# Fitting a minibinder to a pyridoxamine 5'-phosphate oxidase

The target was pyridoxamine 5'-phosphate oxidase from Baekduia, possibly a single domain of it: METATLPNMDSEMTGITWEQVQERLRGARTYWLATTRADGRPHAMPLWGVWLDGGLWFGTGLESVKGRNLLRDPRAVVHTESGDDVVILEGTAVRAEDDAAYTAYAAKYDMEASAAAFAALPQVGALFRFTPEIAHTWLEVSFETSRATFRLA

The starting design was a 69-residue minibinder: MKAEREKYALYMFFFDGGGPQEFSKKTLKVIYPILNFMVKMFGESAEEFKDEVLSELIEVNGVTEEDLV

Folding the sequences together gives this model.
């Protein structure tokens, strides 16, 4: 957390730190992605992804609903699975290439064959990097003392 | 090759949400080169995987392999 402290919304002194949030993101096996359709209706899908260098890398087919949504409008929400140990990220996801992210993604999910195919056939699918701009976090069991909001970009 | 993980990876890339998964012919045409590349790179285990995936998807969607070339 690198912004000015606000009561109970944003605290470097009493809340979860940004490094602790990143530990949760690195440790999560899956994530949820929310995107918007052309007509504004929301779309949500689970994601496989890898958290590296302050962002989430994930792969998707360019013709999938989430792929088409992001190519049109990169704004997205990413959050972890739990409603009791909460991480919610608002930001953007754009196509990007990174050999280390690609390798880590393939290893995390034991999908080296599919990953190799996607790398060789970029018109079929792509890597995206989600960059958070605002993050919200809290624990239900200690909401008042754990909650924090981070402005990251 | 761990067929279940690779199969799920294909679904995660192309699954649009909702009920039982069916792929349009357009989507199947993009999956087909993925499967062929896997066979090229990984040999017989990927060929068995390709046959399994194609037989499921072709039967469910009422297309032939000729439609996908």
């Amino acid at each position: 957390m690198e912004t000015a402290t606000l009561p109970n919304m944003d605290s470097e002194m009493t809340g979860i730190t940004w490094e602790q949030v990143q530990e949760r993101l690195r440790g999560a096996r899956t994530y949820w992605l929310a995107t918007t359709r052309a007509d504004g209706r929301p779309h949500a899908m689970p994601l496989w992804g890898v958290w590296l260098d302050g962002g989430l890398w994930f792969g998707t087919g360019l013709e999938s609903v989430k792929g088409r949504n992001l190519l049109r409008d990169p704004r997205a929400v990413v959050h972890t699975e739990s409603g009791d140990d909460v991480v919610i990220l608002e930001g953007t996801a754009v196509r990007a290439e990174d050999d280390a992210a690609y390798t880590a993604y393939a290893a995390k999910y034991d999908m080296e064959a599919s990953a190799a195919a996607f790398a060789a056939l970029p018109q079929v699918g792509a890597l995206f990097r989600f960059t958070p701009e605002i993050a919200h976090t809290w624990l239900e069991v200690s909401f008042e003392t754990s909650r924090a909001t981070f402005r990251l970009a | 090759m761990k067929a279940e993980r690779e199969k799920y990876a294909l679904y995660m890339f192309f699954f649009d949400g909702g009920g039982p998964q069916e792929f349009s012919k357009k989507t199947l045409k993009v999956i087909y080169p993925i499967l062929n590349f896997m066979v090229k790179m990984f040999g017989e285990s990927a060929e068995e995987f390709k046959d399994e995936v194609l037989s499921e998807l072709i039967e469910v969607n009422g297309v032939t392999e000729e439609d996908l070339v």

The binder's first helix lay across target W48, P46 and the G59–G61 strand. The following loop reached target H43 and V65, and the second helix rested on target A117, F118, A120 and V124. All structures here were computed, so every effect on binding is a prediction, not a measurement.

Each round swapped binder residues in the best design so far, called the template.

## 1. D16→T

The predicted call on D16→T was reduced binding. This loop aspartate had packed against target V65 and hydrogen-bonded to its backbone, while its own backbone bonded to target H43. The variant could not be placed reliably. Threonine, neutral and branched, was probably a poor substitute for a carboxylate accepting a backbone hydrogen bond.

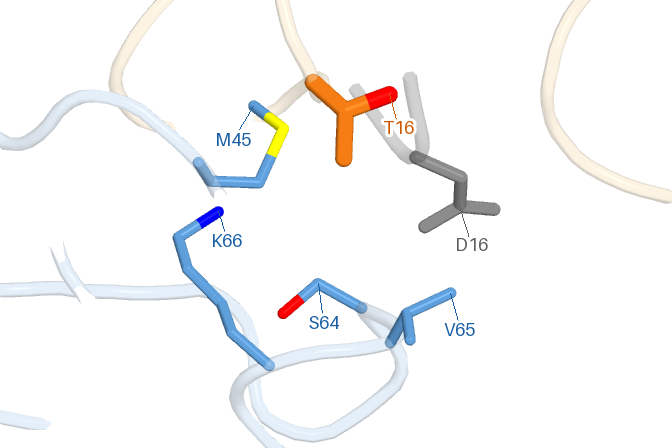
D16→T laid onto the earlier pose near target V65 and K66, with the old side chain gray, the new one orange and target residues blue. Each close-up shows one of several predicted models, with close polar atoms joined by dashes; the text goes by what most predictions agree on, which may be fewer bonds.

## 2. A9→F

With A9→F, modelled binding moved sharply upward. The alanine, in the first helix, had touched only target W48. Phenylalanine kept that contact and reached target Y105, M111, F118 and L121, apparently filling a hydrophobic hollow. Binder L10 also gained target F118, and the backbone of binder E22 bonded to target R68. This variant became the template.

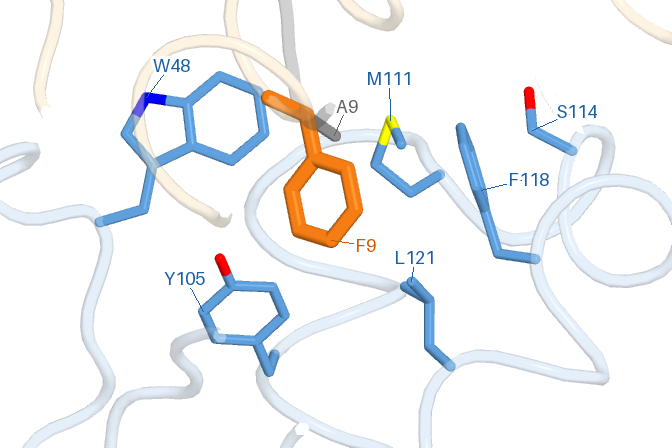
A9→F among target W48, Y105, M111, F118 and L121.

## 3. Y8→F

Y8→F left the design a much weaker predicted binder. The first-helix tyrosine had leaned on target W48, and without its hydroxyl no dependable pose emerged. That hydroxyl had shown no hydrogen bond to the target, so the contacts did not explain the loss.

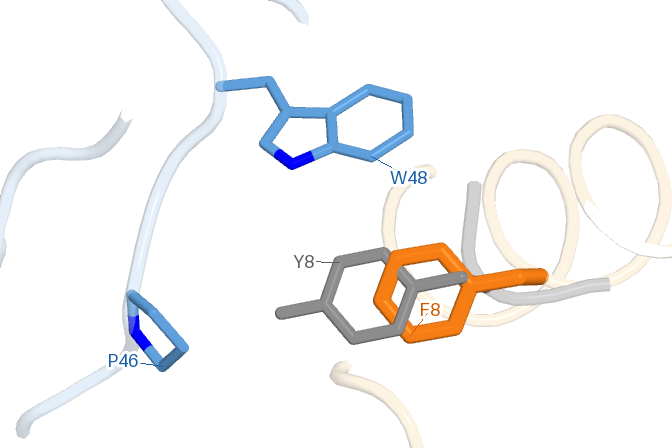
Y8→F beside target P46 and W48.

## 4. F9→K/F23→H/K26→R/F37→L

What F9→K/F23→H/K26→R/F37→L did was cut predicted binding severely, leaving the placement uncertain. Besides F9 in its hollow, binder F23 had touched target E63, K26 had met target Q123 and V124, and F37 had covered target A116 and A117. Burying lysine in the hollow was a plausible cost, though no swap was isolated.

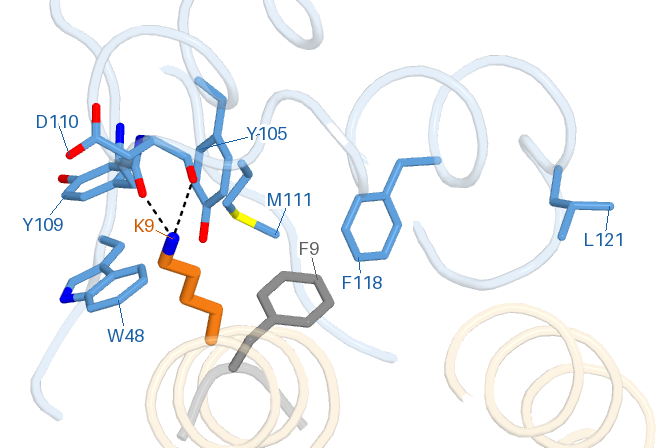
F9→K with target W48, Y105, M111, F118 and L121.

## 5. F13→Y

The F13→Y variant was predicted to be a far worse binder than the template. The first-helix phenylalanine had lain against target G59–G61, L121 and G125, with backbone hydrogen bonds to T60 and G61. With tyrosine the binder shifted, and only the bond to T60 remained at this position. Binder E6 and F14 lost packing too. This template seemed unable to accommodate the hydroxyl in its original pose.

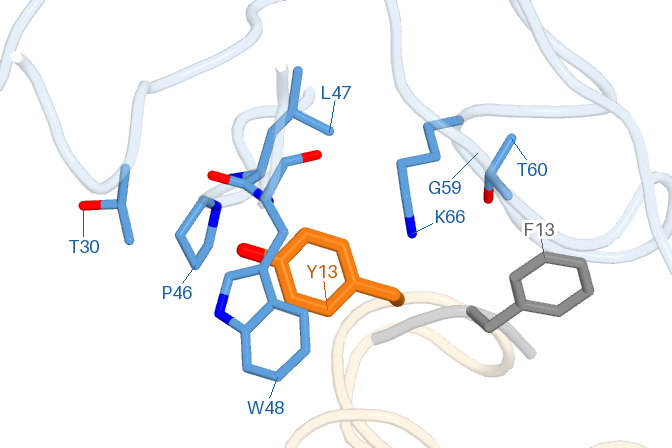
F13→Y near target W48, G59, T60 and K66.

## 6. F13→H

For F13→H, the prediction was greatly reduced binding, with no trustworthy pose. Target glycines lack side chains and let a flat ring lie close to the backbone. Histidine's smaller, more polar ring probably covered that surface, and target L121, less well.

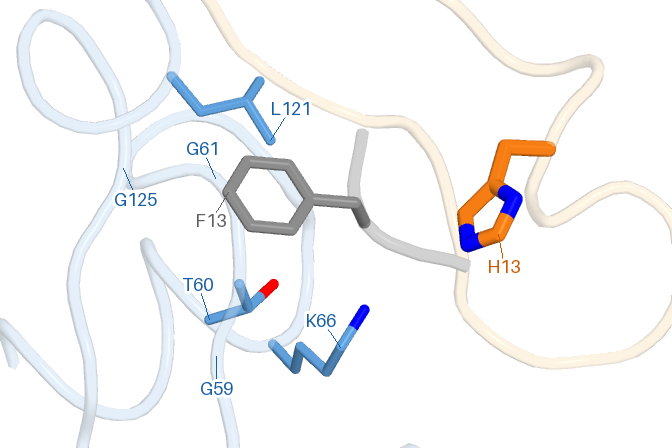
F13→H laid onto the earlier pose by target G59, T60, G61 and L121.

## 7. F14→Y

After F14→Y, computed binding fell steeply and the binder's position became doubtful. This first-helix ring had packed against target L121 and V124. Those aliphatic side chains offered no partner for a hydroxyl, which may have made tyrosine costly to bury.

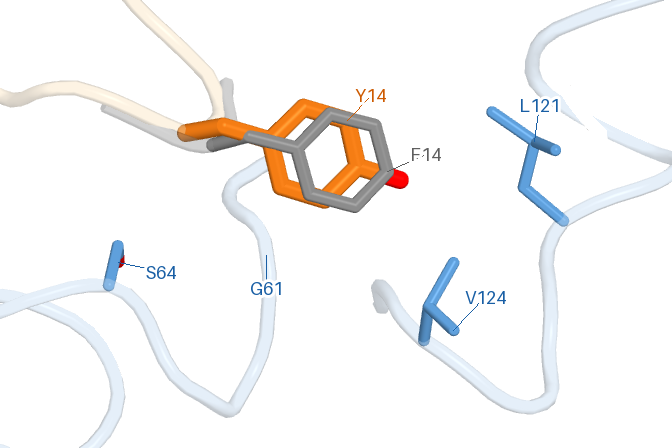
F14→Y beside target G61, L121 and V124.

## 8. E6→D/F13→Y/F14→S/F23→W

E6→D/F13→Y/F14→S/F23→W left a far weaker binder in the model, without a credible pose. The swaps shortened binder E6, which had bonded to target S114, altered both rings lying on target L121, and enlarged the loop residue against target E63. F13→Y alone had already hurt this template, so the others' shares were unknown.

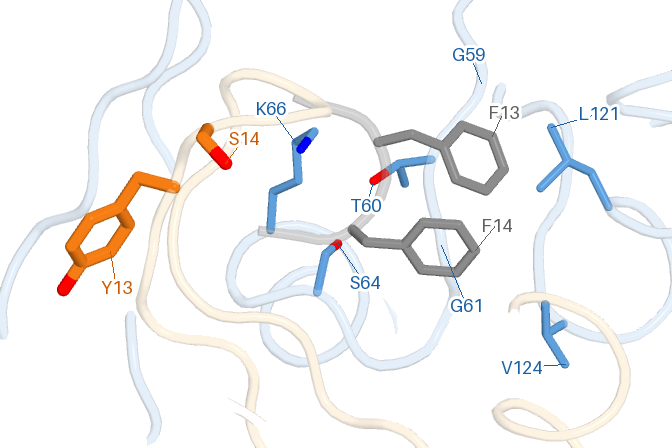
F13→Y and F14→S laid onto the earlier pose by target G59–G61, L121 and V124.

## 9. E6→R

The effect of E6→R was to lower predicted binding. The first-helix glutamate had packed on target M111, S114 and F118 and hydrogen-bonded to S114, whereas arginine held no lasting contact. The binder shifted: F14, I34 and F37 gained contacts, but F9 lost target F118 and L121, and L10 lost F118. A long cationic side chain apparently suited this largely nonpolar patch poorly.

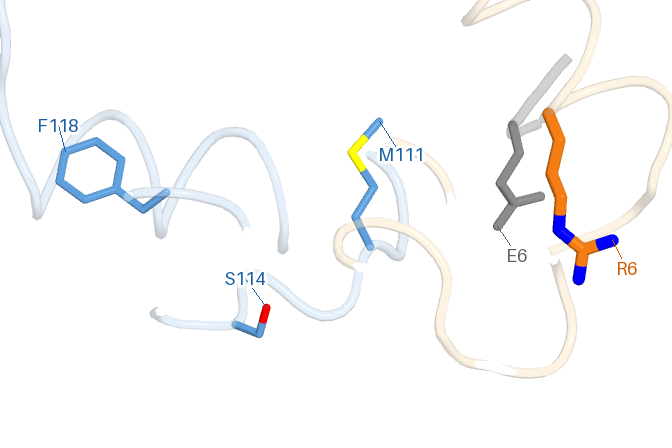
E6→R near target M111, S114 and F118.

## 10. D16→E

The D16→E variant was expected to bind far worse than the template and had no reliable pose. In the template, aspartate nestled among target H43, M45, S64 and V65, bonded to the backbones of V65 and K66, and formed a salt bridge with K66. Glutamate preserved the charge but added a methylene, suggesting that reach mattered as well.

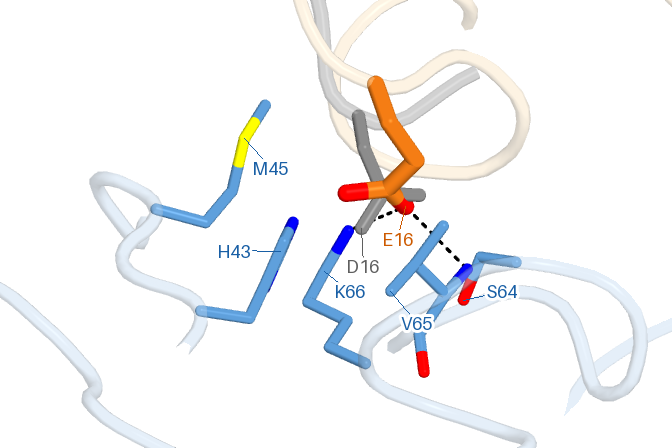
D16→E among target H43, M45, S64, V65 and K66.

## 11. R5→K/E6→R/F13→D/V30→T

The forecast for R5→K/E6→R/F13→D/V30→T was much weaker binding, with the docking unresolved. Binder R5 had formed a salt bridge with target D110, and binder V30 had packed on target A120, Q123 and V124. The set repeated the unfavorable E6→R and replaced the ring on the target's glycine strand with a charge. Either may have contributed.

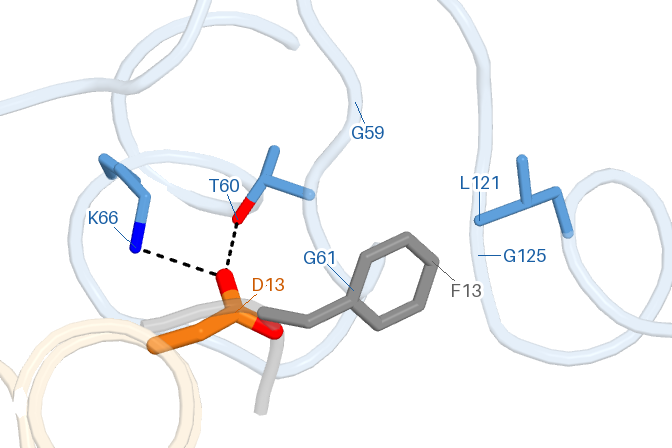
F13→D by target G59, T60, G61 and L121.

## 12. Y8→W/F23→R/S24→Y/V30→M

Following Y8→W/F23→R/S24→Y/V30→M, modelled binding dropped far below the template's, and no convincing pose remained. Binder Y8, against target W48, and V30, against target V124, both grew bulkier. Binder F23 and S24 had held target E63 through packing and hydrogen bonds, respectively. Crowding was possible, but no single swap could be blamed.

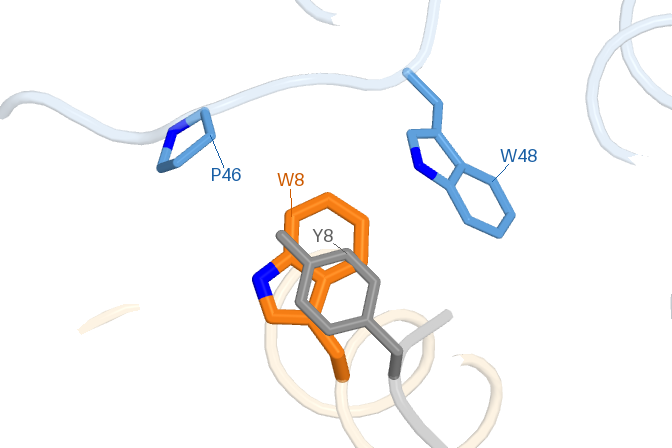
Y8→W beside target P46 and W48.

## 13. M12→F

M12→F made the design a much poorer predicted binder, of uncertain placement. The first-helix methionine had packed on target M45 while its backbone bonded to target K66. A rigid ring may not have fitted where a flexible chain did.

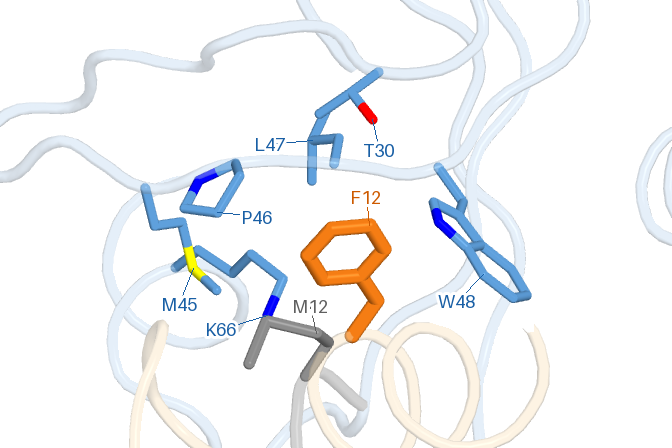
M12→F near target M45, P46, W48 and K66.

## 14. E6→M

What E6→M did was boost predicted binding. Methionine kept the contact with target F118 but gave up M111 and S114, including the hydrogen bond. Binder M1 picked up target M111, while binder F9, L10 and I34 lost target Y105, F118 and L121, respectively. The contacts alone did not explain the gain, though an uncharged side chain plausibly suited the F118 surface. This variant became the template.

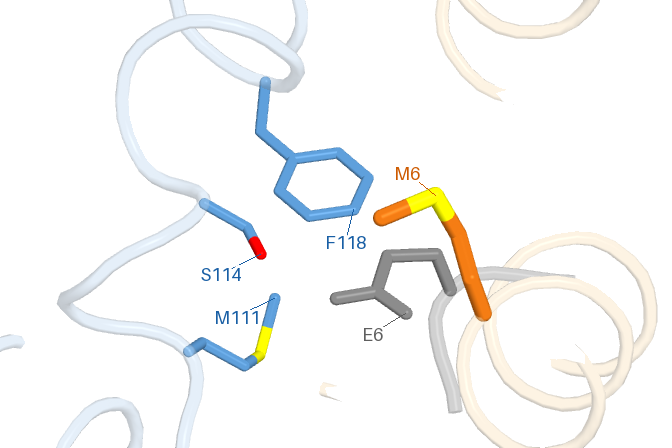
E6→M near target M111, S114 and F118.

## 15. F13→Y

This time the F13→Y variant was predicted to be about as good a binder as the template, which was retained. Tyrosine reproduced phenylalanine's packing and both backbone hydrogen bonds, and binder F14 gained target G61. The template differed from that of round 5 only by E6→M, so tolerance of the hydroxyl apparently depended on a residue two helical turns away.

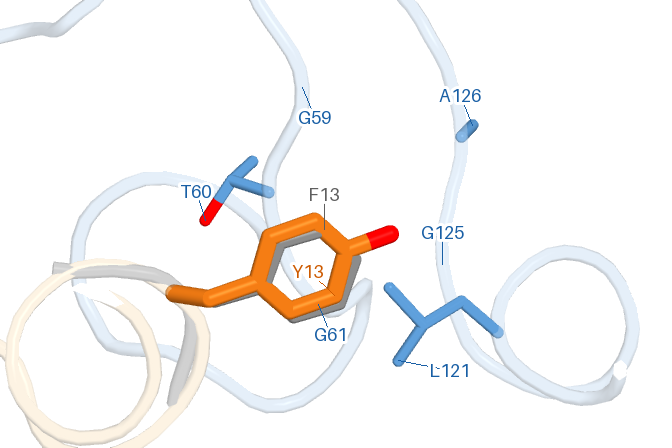
F13→Y against target G59–G61, L121 and G125.

## 16. Y8→F/F13→Y/K26→E/P33→I

For Y8→F/F13→Y/K26→E/P33→I, the predicted call was enhanced binding, and all four swaps were carried forward. Binder F8 added target P46 to W48, and Y13 kept its predecessor's contacts. In the second helix, E26 lost lysine's hold on target Q123 and only grazed V124, while I33 brushed target A120, where proline had made no lasting contact.

Replacing proline may have steadied that helix, but the gain could not be assigned to one swap. F13→Y alone had been neutral, and Y8→F, damaging in round 3, was accommodated in this setting.

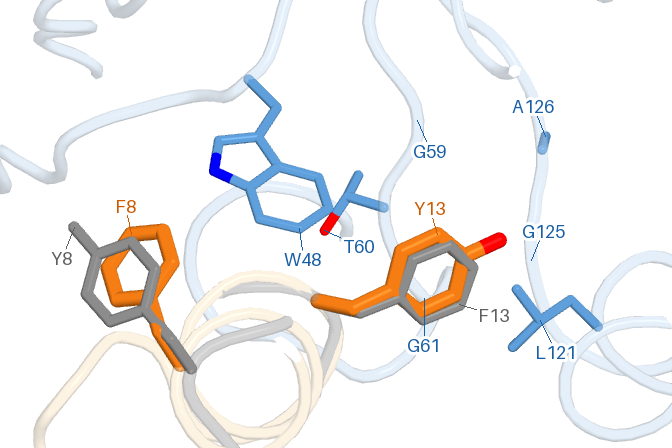
F13→Y and Y8→F with target W48, G59–G61 and L121.

## The final design

The best design carried E6→M/Y8→F/A9→F/F13→Y/K26→E/P33→I. It had a confidently modelled interface and was predicted to bind far better than the start.

Its sequence was: MKAERMKFFLYMYFFDGGGPQEFSKETLKVIYIILNFMVKMFGESAEEFKDEVLSELIEVNGVTEEDLV

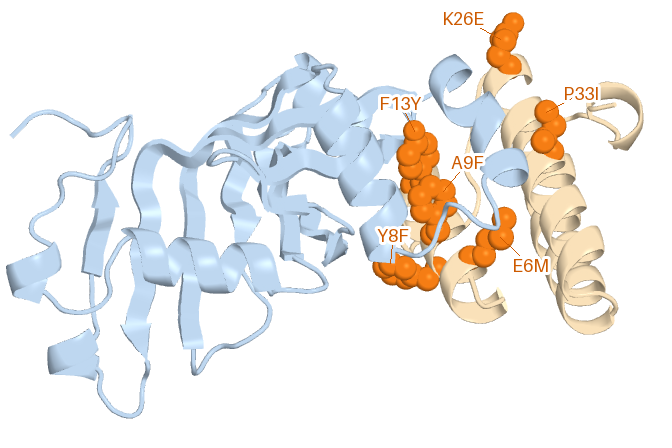
The final complex, with the target pale blue, the binder pale orange and side chains that differ from the start as orange spheres.

## What the target wants

The predictions favored a hydrophobic face on the binder's first helix. Phenylalanine at position 9, among target W48, M111, F118 and L121, gave the largest single gain. Position 13 suited a six-membered ring on the target's glycine strand, and position 14 suited phenylalanine against target L121 and V124. Methionine was preferred at 6 and 12. Tyrosine at 13 and phenylalanine at 8 were accommodated only in designs carrying M6.

In the loop, the predictions favored aspartate at 16, matched to the backbone of target V65 and K66 and the charge of K66. Binder S24 and T27 bonded to target E63, and binder V30 and F37 added nonpolar packing, though none of these was tested alone.

The swaps to avoid, by these predictions, were arginine at 6, phenylalanine at 12, histidine at 13, tyrosine at 14, and threonine or glutamate at 16. Each verdict applied to the template in which it was reached.